# Designing a minibinder against a DUF1934 protein

A lone histidine sits on a loop at one side of this binding site, next to a stretch of β-strands rich in aromatic and aliphatic side chains. The target is a DUF1934 domain-containing protein from Paenibacillus, and the binder is a helical protein of 93 residues. All structures and binding outcomes here are computed, not measured.

Target sequence: MADKQAVNLRIVSMAGGQTTRQQTFGDVYFKGEHLYIRYLENESELGRTTTVIKISKGRIRVLRQGAIVSEQSFAEGERLGGFYETPHGRLELMTVTDRLDVKLEGGYGTLRWSYTLFAGEEEAGTFELQVDVDPAG

Starting binder: MKKKSKKLIIKLIVFALRLLPILPNDPENKELYKLAIKILGLLIELKKNPKFVDKVEKYLDKLEEASDDEEILDQVEEAKKILKKYVEEKKKQ

Predicted complex (target, then binder):
């Protein structure tokens, strides 16, 4: 099967004029024609949250499992469905992706995308994300 | 009336979603994430049962106390106004 490579992840999120930054460790691996970035967070009250970013040609899919289960997909110029699922119920979401730029080589590099999030007909906001993937160590 | 109340709850859900980026923020915002997740769950409950108004208000207060970010505090203030309007709409019924 695919070998995992330990990586350092730098995540920059921009929304509504605010910029947030996170640095964490994770893994990258290839499975079939897809590249996966995976990282974990330990949350004592809510348990673990696992995030997987699946990258294929022209598409990014982000999956989270933990206190909230979520899935959102991004493809430039496309309107795609997603969801947040909690113990209290499920929210159907839509994303409209404006830009998607993947510059990864051997599992390292940068992915960047921007999108507008909708809950029903209500615009929840515009987001920009950048994930830098570097070898650990 | 019911339709107007639903729109107000959706606006509150949008507020919570703005605080929950797809990828987590740094550890210094972990308390804010926990509160935002809790508020989202309570808003889903509020769609089903108006009794959750008090719990939503409680957690909006906790979010306000947990943040010194002016933009977050402005958003919390707006969310509180929307919640008050929801309560007023329910009293008209």
């Amino acid at each position: 099967m695919a070998d995992k490579q330990a990586v350092n992840l730098r995540i920059v999120s921009m929304a509504g004029g605010q910029t947030t930054r996170q640095q964490t460790f994770g893994d990258v691996y290839f499975k079939g024609e897809h590249l996966y970035i995976r990282y974990l967070e330990n949350e004592s009250e809510l348990g673990r949250t696992t995030t997987v970013i699946k990258i294929s040609k022209g598409r990014i899919r982000v999956l989270r499992q933990g206190a909230i289960v979520s899935e959102q997909s991004f493809a430039e110029g496309e309107r795609l469905g997603g969801f947040y699922e909690t113990p209290h119920g499920r929210l159907e979401l839509m994303t409209v992706t404006d830009r998607l730029d993947v510059k990864l080589e051997g599992g390292y590099g940068t992915l960047r995308w921007s999108y507008t999030l909708f809950a029903g007909e209500e615009e929840a906001g515009t987001f920009e994300l950048q994930v830098d993937v570097d070898p650990a160590g | 009336m019911k339709k107007k109340s639903k729109k107000l709850i959706i606006k509150l859900i949008v507020f919570a979603l703005r605080l929950l980026p797809i990828l987590p923020n740094d550890p210094e915002n972990k308390e804010l994430y926990k509160l935002a997740i809790k508020i989202l769950g309570l808003l889903i409950e509020l769609k089903k049962n108006p009794k959750f108004v008090d719990k939503v208000e409680k957690y909006l207060d906790k979010l306000e106390e947990a943040s010194d970010d002016e933009e977050i505090l402005d958003q919390v203030e707006e969310a509180k106004k929307i919640l008050k309007k929801y309560v007023e709409e329910k009293k008209k019924q």

The binder meets the target mainly through helix 1, helix 2 and the loop between them. Each variant is compared with the baseline, the best design up to that point. Substitutions are always in the binder.

1. L17S in helix 1 and D26Y in the loop are together predicted to be severely damaging. L17 rests against target Y84, while D26 only grazes target R21. The variant has no reliable bound structure. Replacing a greasy side chain with a small polar one is a plausible cause, but the substitutions are not separated. Both are dropped.

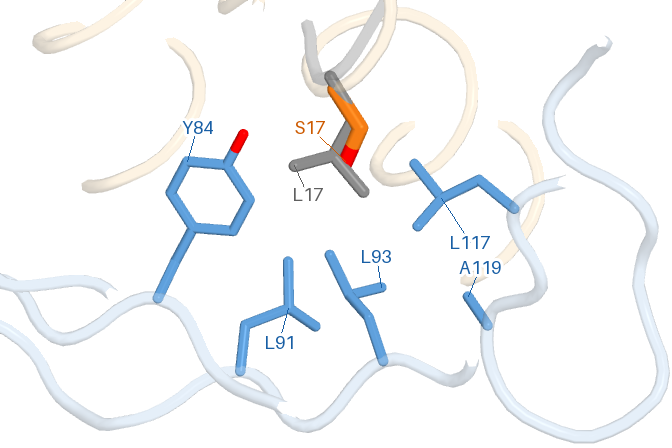
L17S near target Y84 and L91, with the old side chain gray, the new one orange and target residues blue. Only one of the repeated predictions is pictured each time, with dashes for its possible hydrogen bonds; the text follows the consensus of the predictions, so the two can differ.

2. G41T, in helix 2, is predicted to be tolerated, with no real change. Glycine hardly reaches target H88, and threonine only brushes target T86, so the added side chain seems to find little to hold. The baseline keeps glycine.

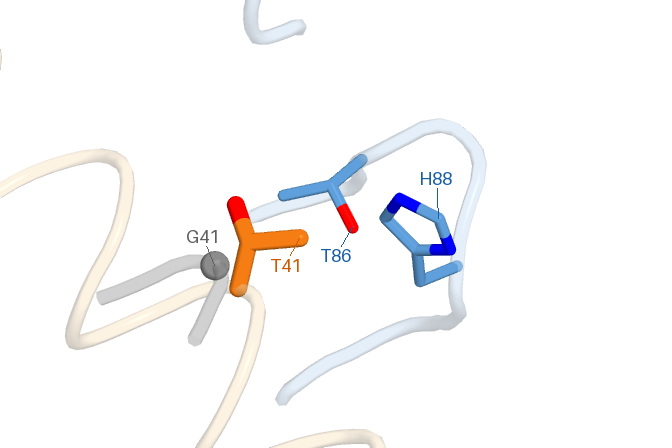
G41T beside target T86 and H88.

3. With I10F in helix 1, the modelled interaction gets much stronger. Isoleucine leans on target E122, whereas phenylalanine also covers A119 and G120. Those small residues probably leave room for a flat ring to lie close to the backbone. F10 joins the baseline.

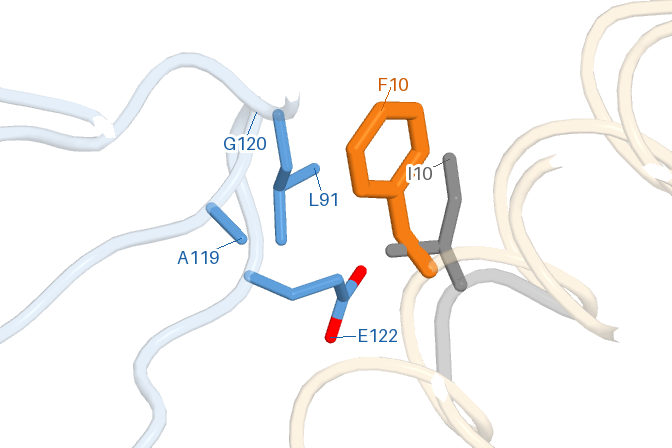
I10F with target L91, A119, G120 and E122.

4. The loop substitutions I22A and L23Y have a negative predicted effect. I22 nestles among target V62, Q72, F74, Y115 and L129, and alanine gives up that packing. Tyrosine at 23 keeps target I11 but exchanges W113 and L129 for Y39. The loop likely fills this hydrophobic patch less well, and neither change is kept.

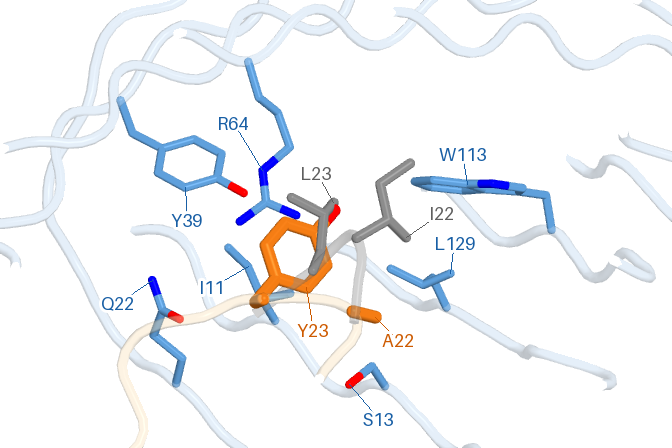
I22A and L23Y among target I11, Y39, R64, W113 and L129.

5. I44F, in helix 2, is predicted to be highly damaging. Isoleucine sits against target H88 and G89, but with phenylalanine no dependable pose emerges. The ring may be too bulky for this target loop, so I44 stays.

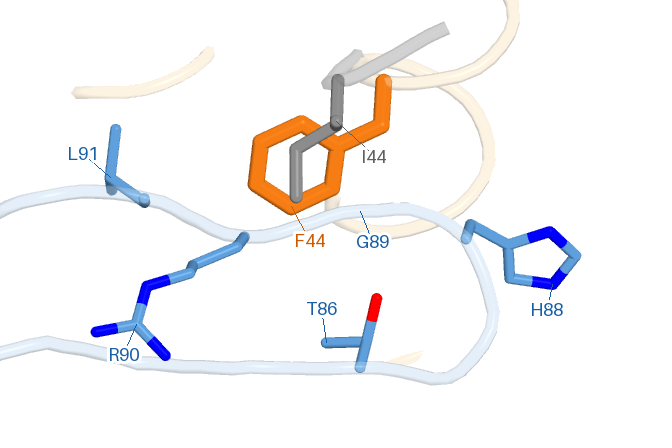
I44F beside target T86, H88 and G89.

6. The modelled interaction weakens with E45M in helix 2. Glutamate both touches target H88 and hydrogen-bonds to it, while methionine only touches it. A polar partner may suit the histidine better, and the baseline retains E45.

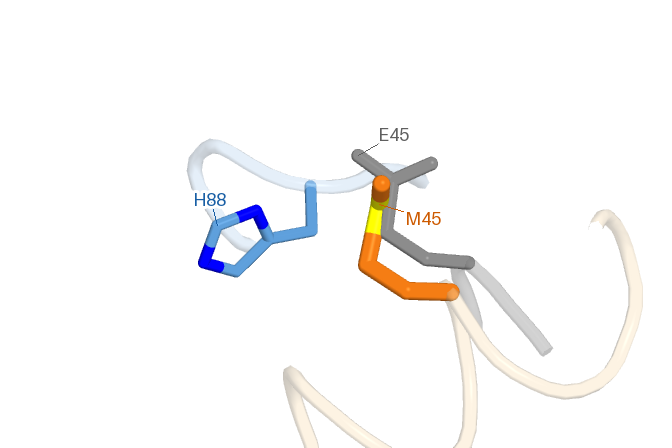
E45M next to target H88.

7. For R18Q in helix 1, the predicted effect is strongly negative. Both side chains hydrogen-bond to the backbone of target A124, so the contacts do not explain the loss. Arginine's charge might matter near target E122 and E123. R18 remains.

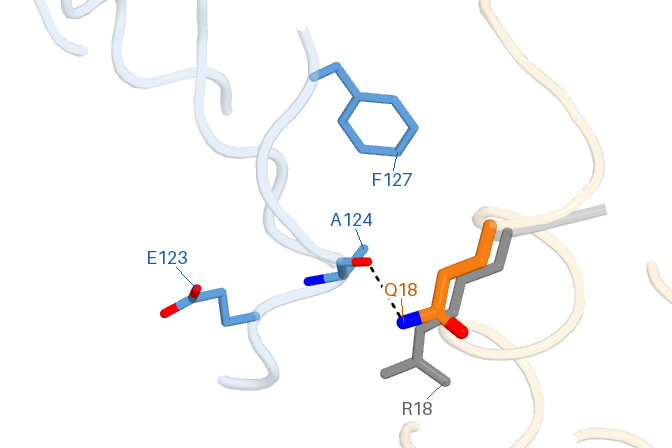
R18Q with target E123, A124 and F127.

8. N25Y in the loop and G41D in helix 2 are jointly predicted to be advantageous. Position 25 trades hydrogen bonds with target E41 and E43 for packing against L46. D41 hydrogen-bonds to target T86 and H88, while binder E45 loses its bond to that histidine. Either the aromatic packing or the new polar contacts could drive the gain, and both substitutions enter the baseline.

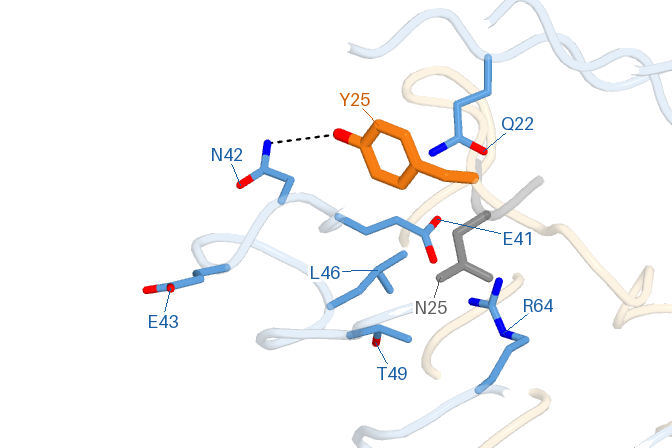
N25Y near target E41, E43 and L46.

9. Combining L17F in helix 1 with I37F in helix 2 makes the modelled interaction weaker. Each ring keeps the old contacts and reaches further, F17 to target L93 and F37 to target L46. However, binder I22 loses target V62 and F74, and Y25 loses L46. The extra bulk may displace the binder's loop, and the pair is discarded.

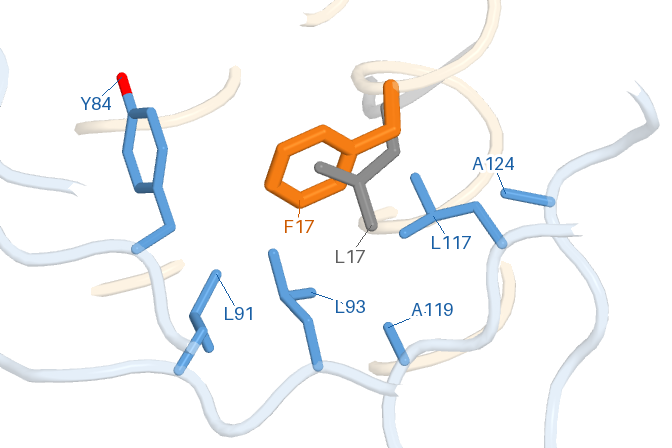
L17F among target Y84, L91, L93 and L117.

10. K34R and L40I, both in helix 2, leave predicted binding about where it was. Lysine lies against target L46, and arginine adds salt bridges to E43 and E45. Meanwhile, isoleucine at 40 loses leucine's contact with target Y84. The effects may cancel or may both be small. The baseline is unchanged.

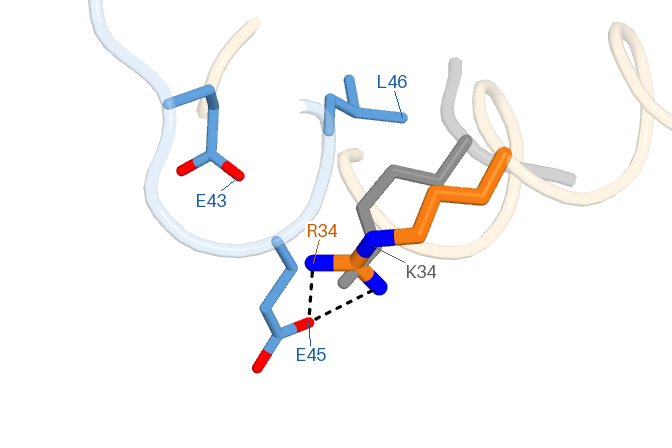
K34R with target E43, E45 and L46.

11. I44L in helix 2 and V53A in helix 3 have a positive predicted effect. Leucine touches target T86 and G89, as isoleucine does, and position 53 has no lasting target contact either way. Binder L40 gains target T86, hinting at a better seat for helix 2, but the contacts offer no clear cause. Both are carried forward.

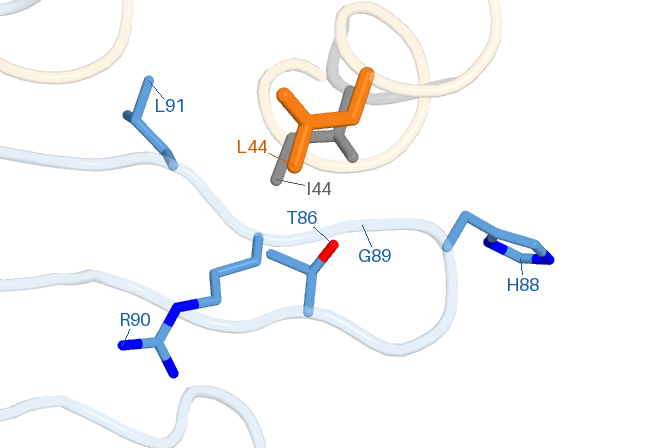
I44L beside target T86, G89 and L91.

12. With P24I and Y25W in the loop, the modelled interaction strengthens. Isoleucine keeps proline's contacts with target I11 and Q22 and adds T24 and E41. Tyrosine touches target E43, whereas tryptophan spans E41, E43 and L46, hydrogen-bonds to T49 and bonds to E41 through its backbone. The larger side chains appear to cover the strands more fully, and both join the baseline.

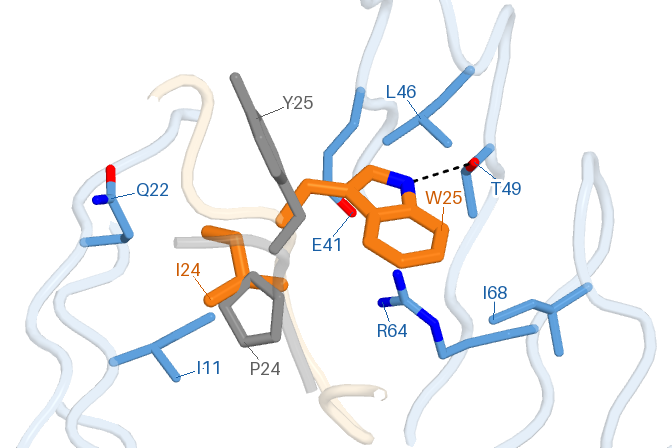
P24I and Y25W with target I11, Q22, E41, L46 and T49.

13. I24L in the loop and K34D in helix 2 are predicted to be damaging. Leucine makes only glancing contact where isoleucine packs, and neighbouring W25 loses target L46 and T49. Aspartate exchanges the salt bridge to target E45 for hydrogen bonds to S44 and the E45 backbone. Isoleucine's branching may fit the strands better, though the substitutions are not tested singly. Neither is adopted.

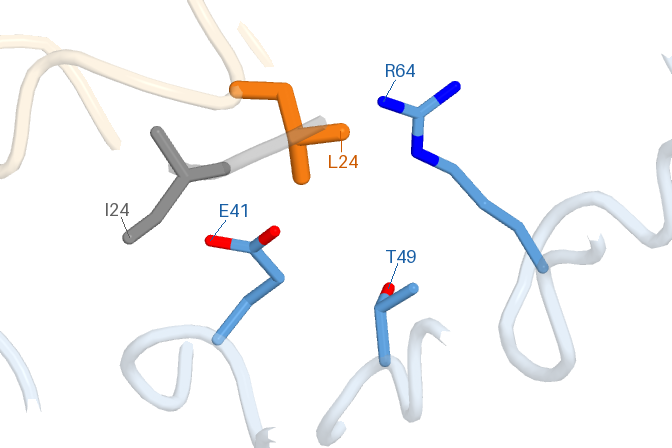
I24L near target E41, T49 and R64, with the old binder laid onto the new pose.

14. L17V in helix 1, paired with K34D in helix 2, is predicted to be tolerated, with little net change. Valine keeps target Y84 but loses L91. Aspartate touches target L46 and puts a like charge near E45 in place of the salt bridge. That bridge therefore looks dispensable, which points tentatively to I24L as the problem in variant 13. The baseline stands.

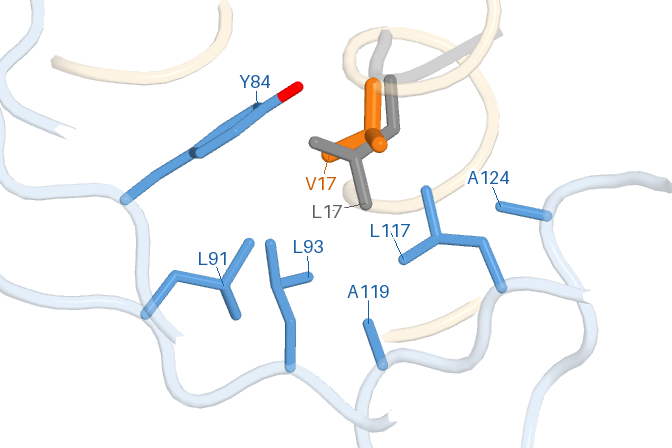
L17V with target Y84, L91 and L93.

15. The modelled interaction gets much weaker with E45Y in helix 2. Both side chains rest on target H88, but farther away binder I22 loses target F74 and Y115. The ring may shift the whole binder. Since methionine also fares worse here, glutamate's charge may matter even without a hydrogen bond, and E45 stays.

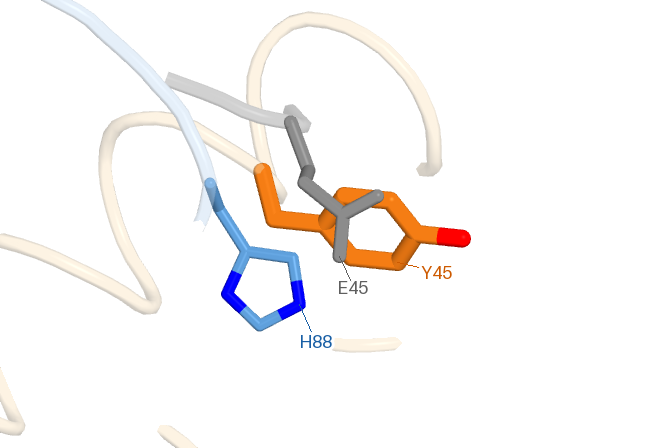
E45Y next to target H88.

16. For K34D with L44F, both in helix 2, the predicted effect is sharply negative. Aspartate again swaps its salt bridge for hydrogen bonds, here to target S44 and the backbone of E45 and L46. Phenylalanine adds target H88 and R90 to leucine's contacts, yet helix 1 loses some of its hold on target E122 and E123. The pair is set aside.

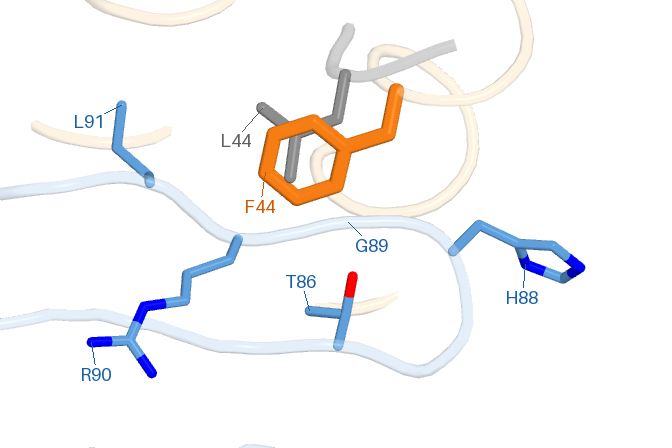
L44F against target T86, H88, G89, R90 and L91.

17. L44F alone, in helix 2, is predicted to be very damaging. The ring again adds target H88 and R90, while binder K7 and K11 lose target E122 and F10 loses G120. This substitution is enough to account for a large loss like that in variant 16, perhaps by levering helix 1 away. L44 is retained.

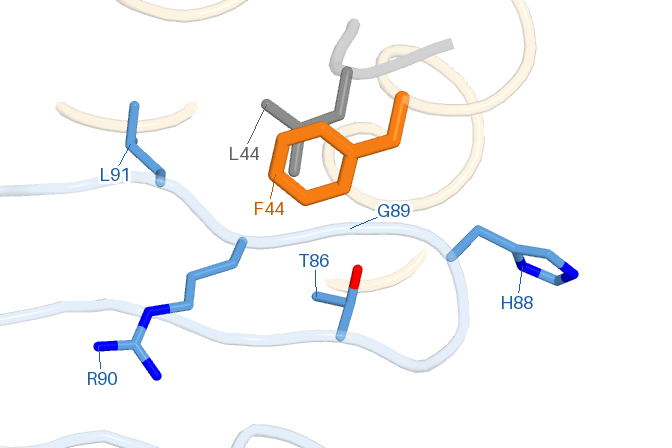
L44F alone beside target T86, H88, G89, R90 and L91.

The best design is variant 12, which carries I10F, P24I, N25W, G41D, I44L and V53A. Its predicted binding is far stronger than the starting design's, and its interface is modelled with confidence.

Final binder: MKKKSKKLIFKLIVFALRLLPILIWDPENKELYKLAIKILDLLLELKKNPKFADKVEKYLDKLEEASDDEEILDQVEEAKKILKKYVEEKKKQ

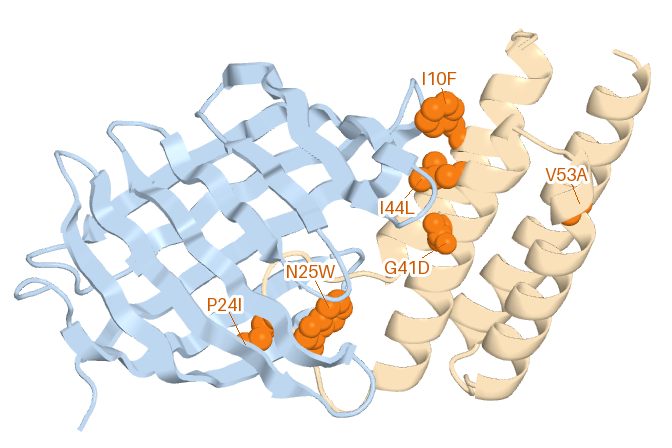
The final complex, with the target pale blue, the binder pale orange and side chains that differ from the start as orange spheres.

What does this target want? On helix 1, the predictions favor phenylalanine at 10 over target A119 and G120, arginine at 18 by the A124 backbone, and a modest aliphatic residue at 17 against Y84. In the loop, they favor I22 and L23 on the hydrophobic strands, followed by I24 and W25 reaching toward target E41 and T49, though these preferences come from paired substitutions.

On helix 2, the predictions favor acidic residues at 41 and 45 around target H88, with D41 supported only as part of a pair, and leucine or isoleucine at 44. The charge at 34 seems less important. They argue against phenylalanine at 44, methionine or tyrosine at 45, glutamine at 18 and, less certainly, shrinking 22 or putting serine at 17. A larger side chain appears useful only where it adds contact without unseating the rest of the binder.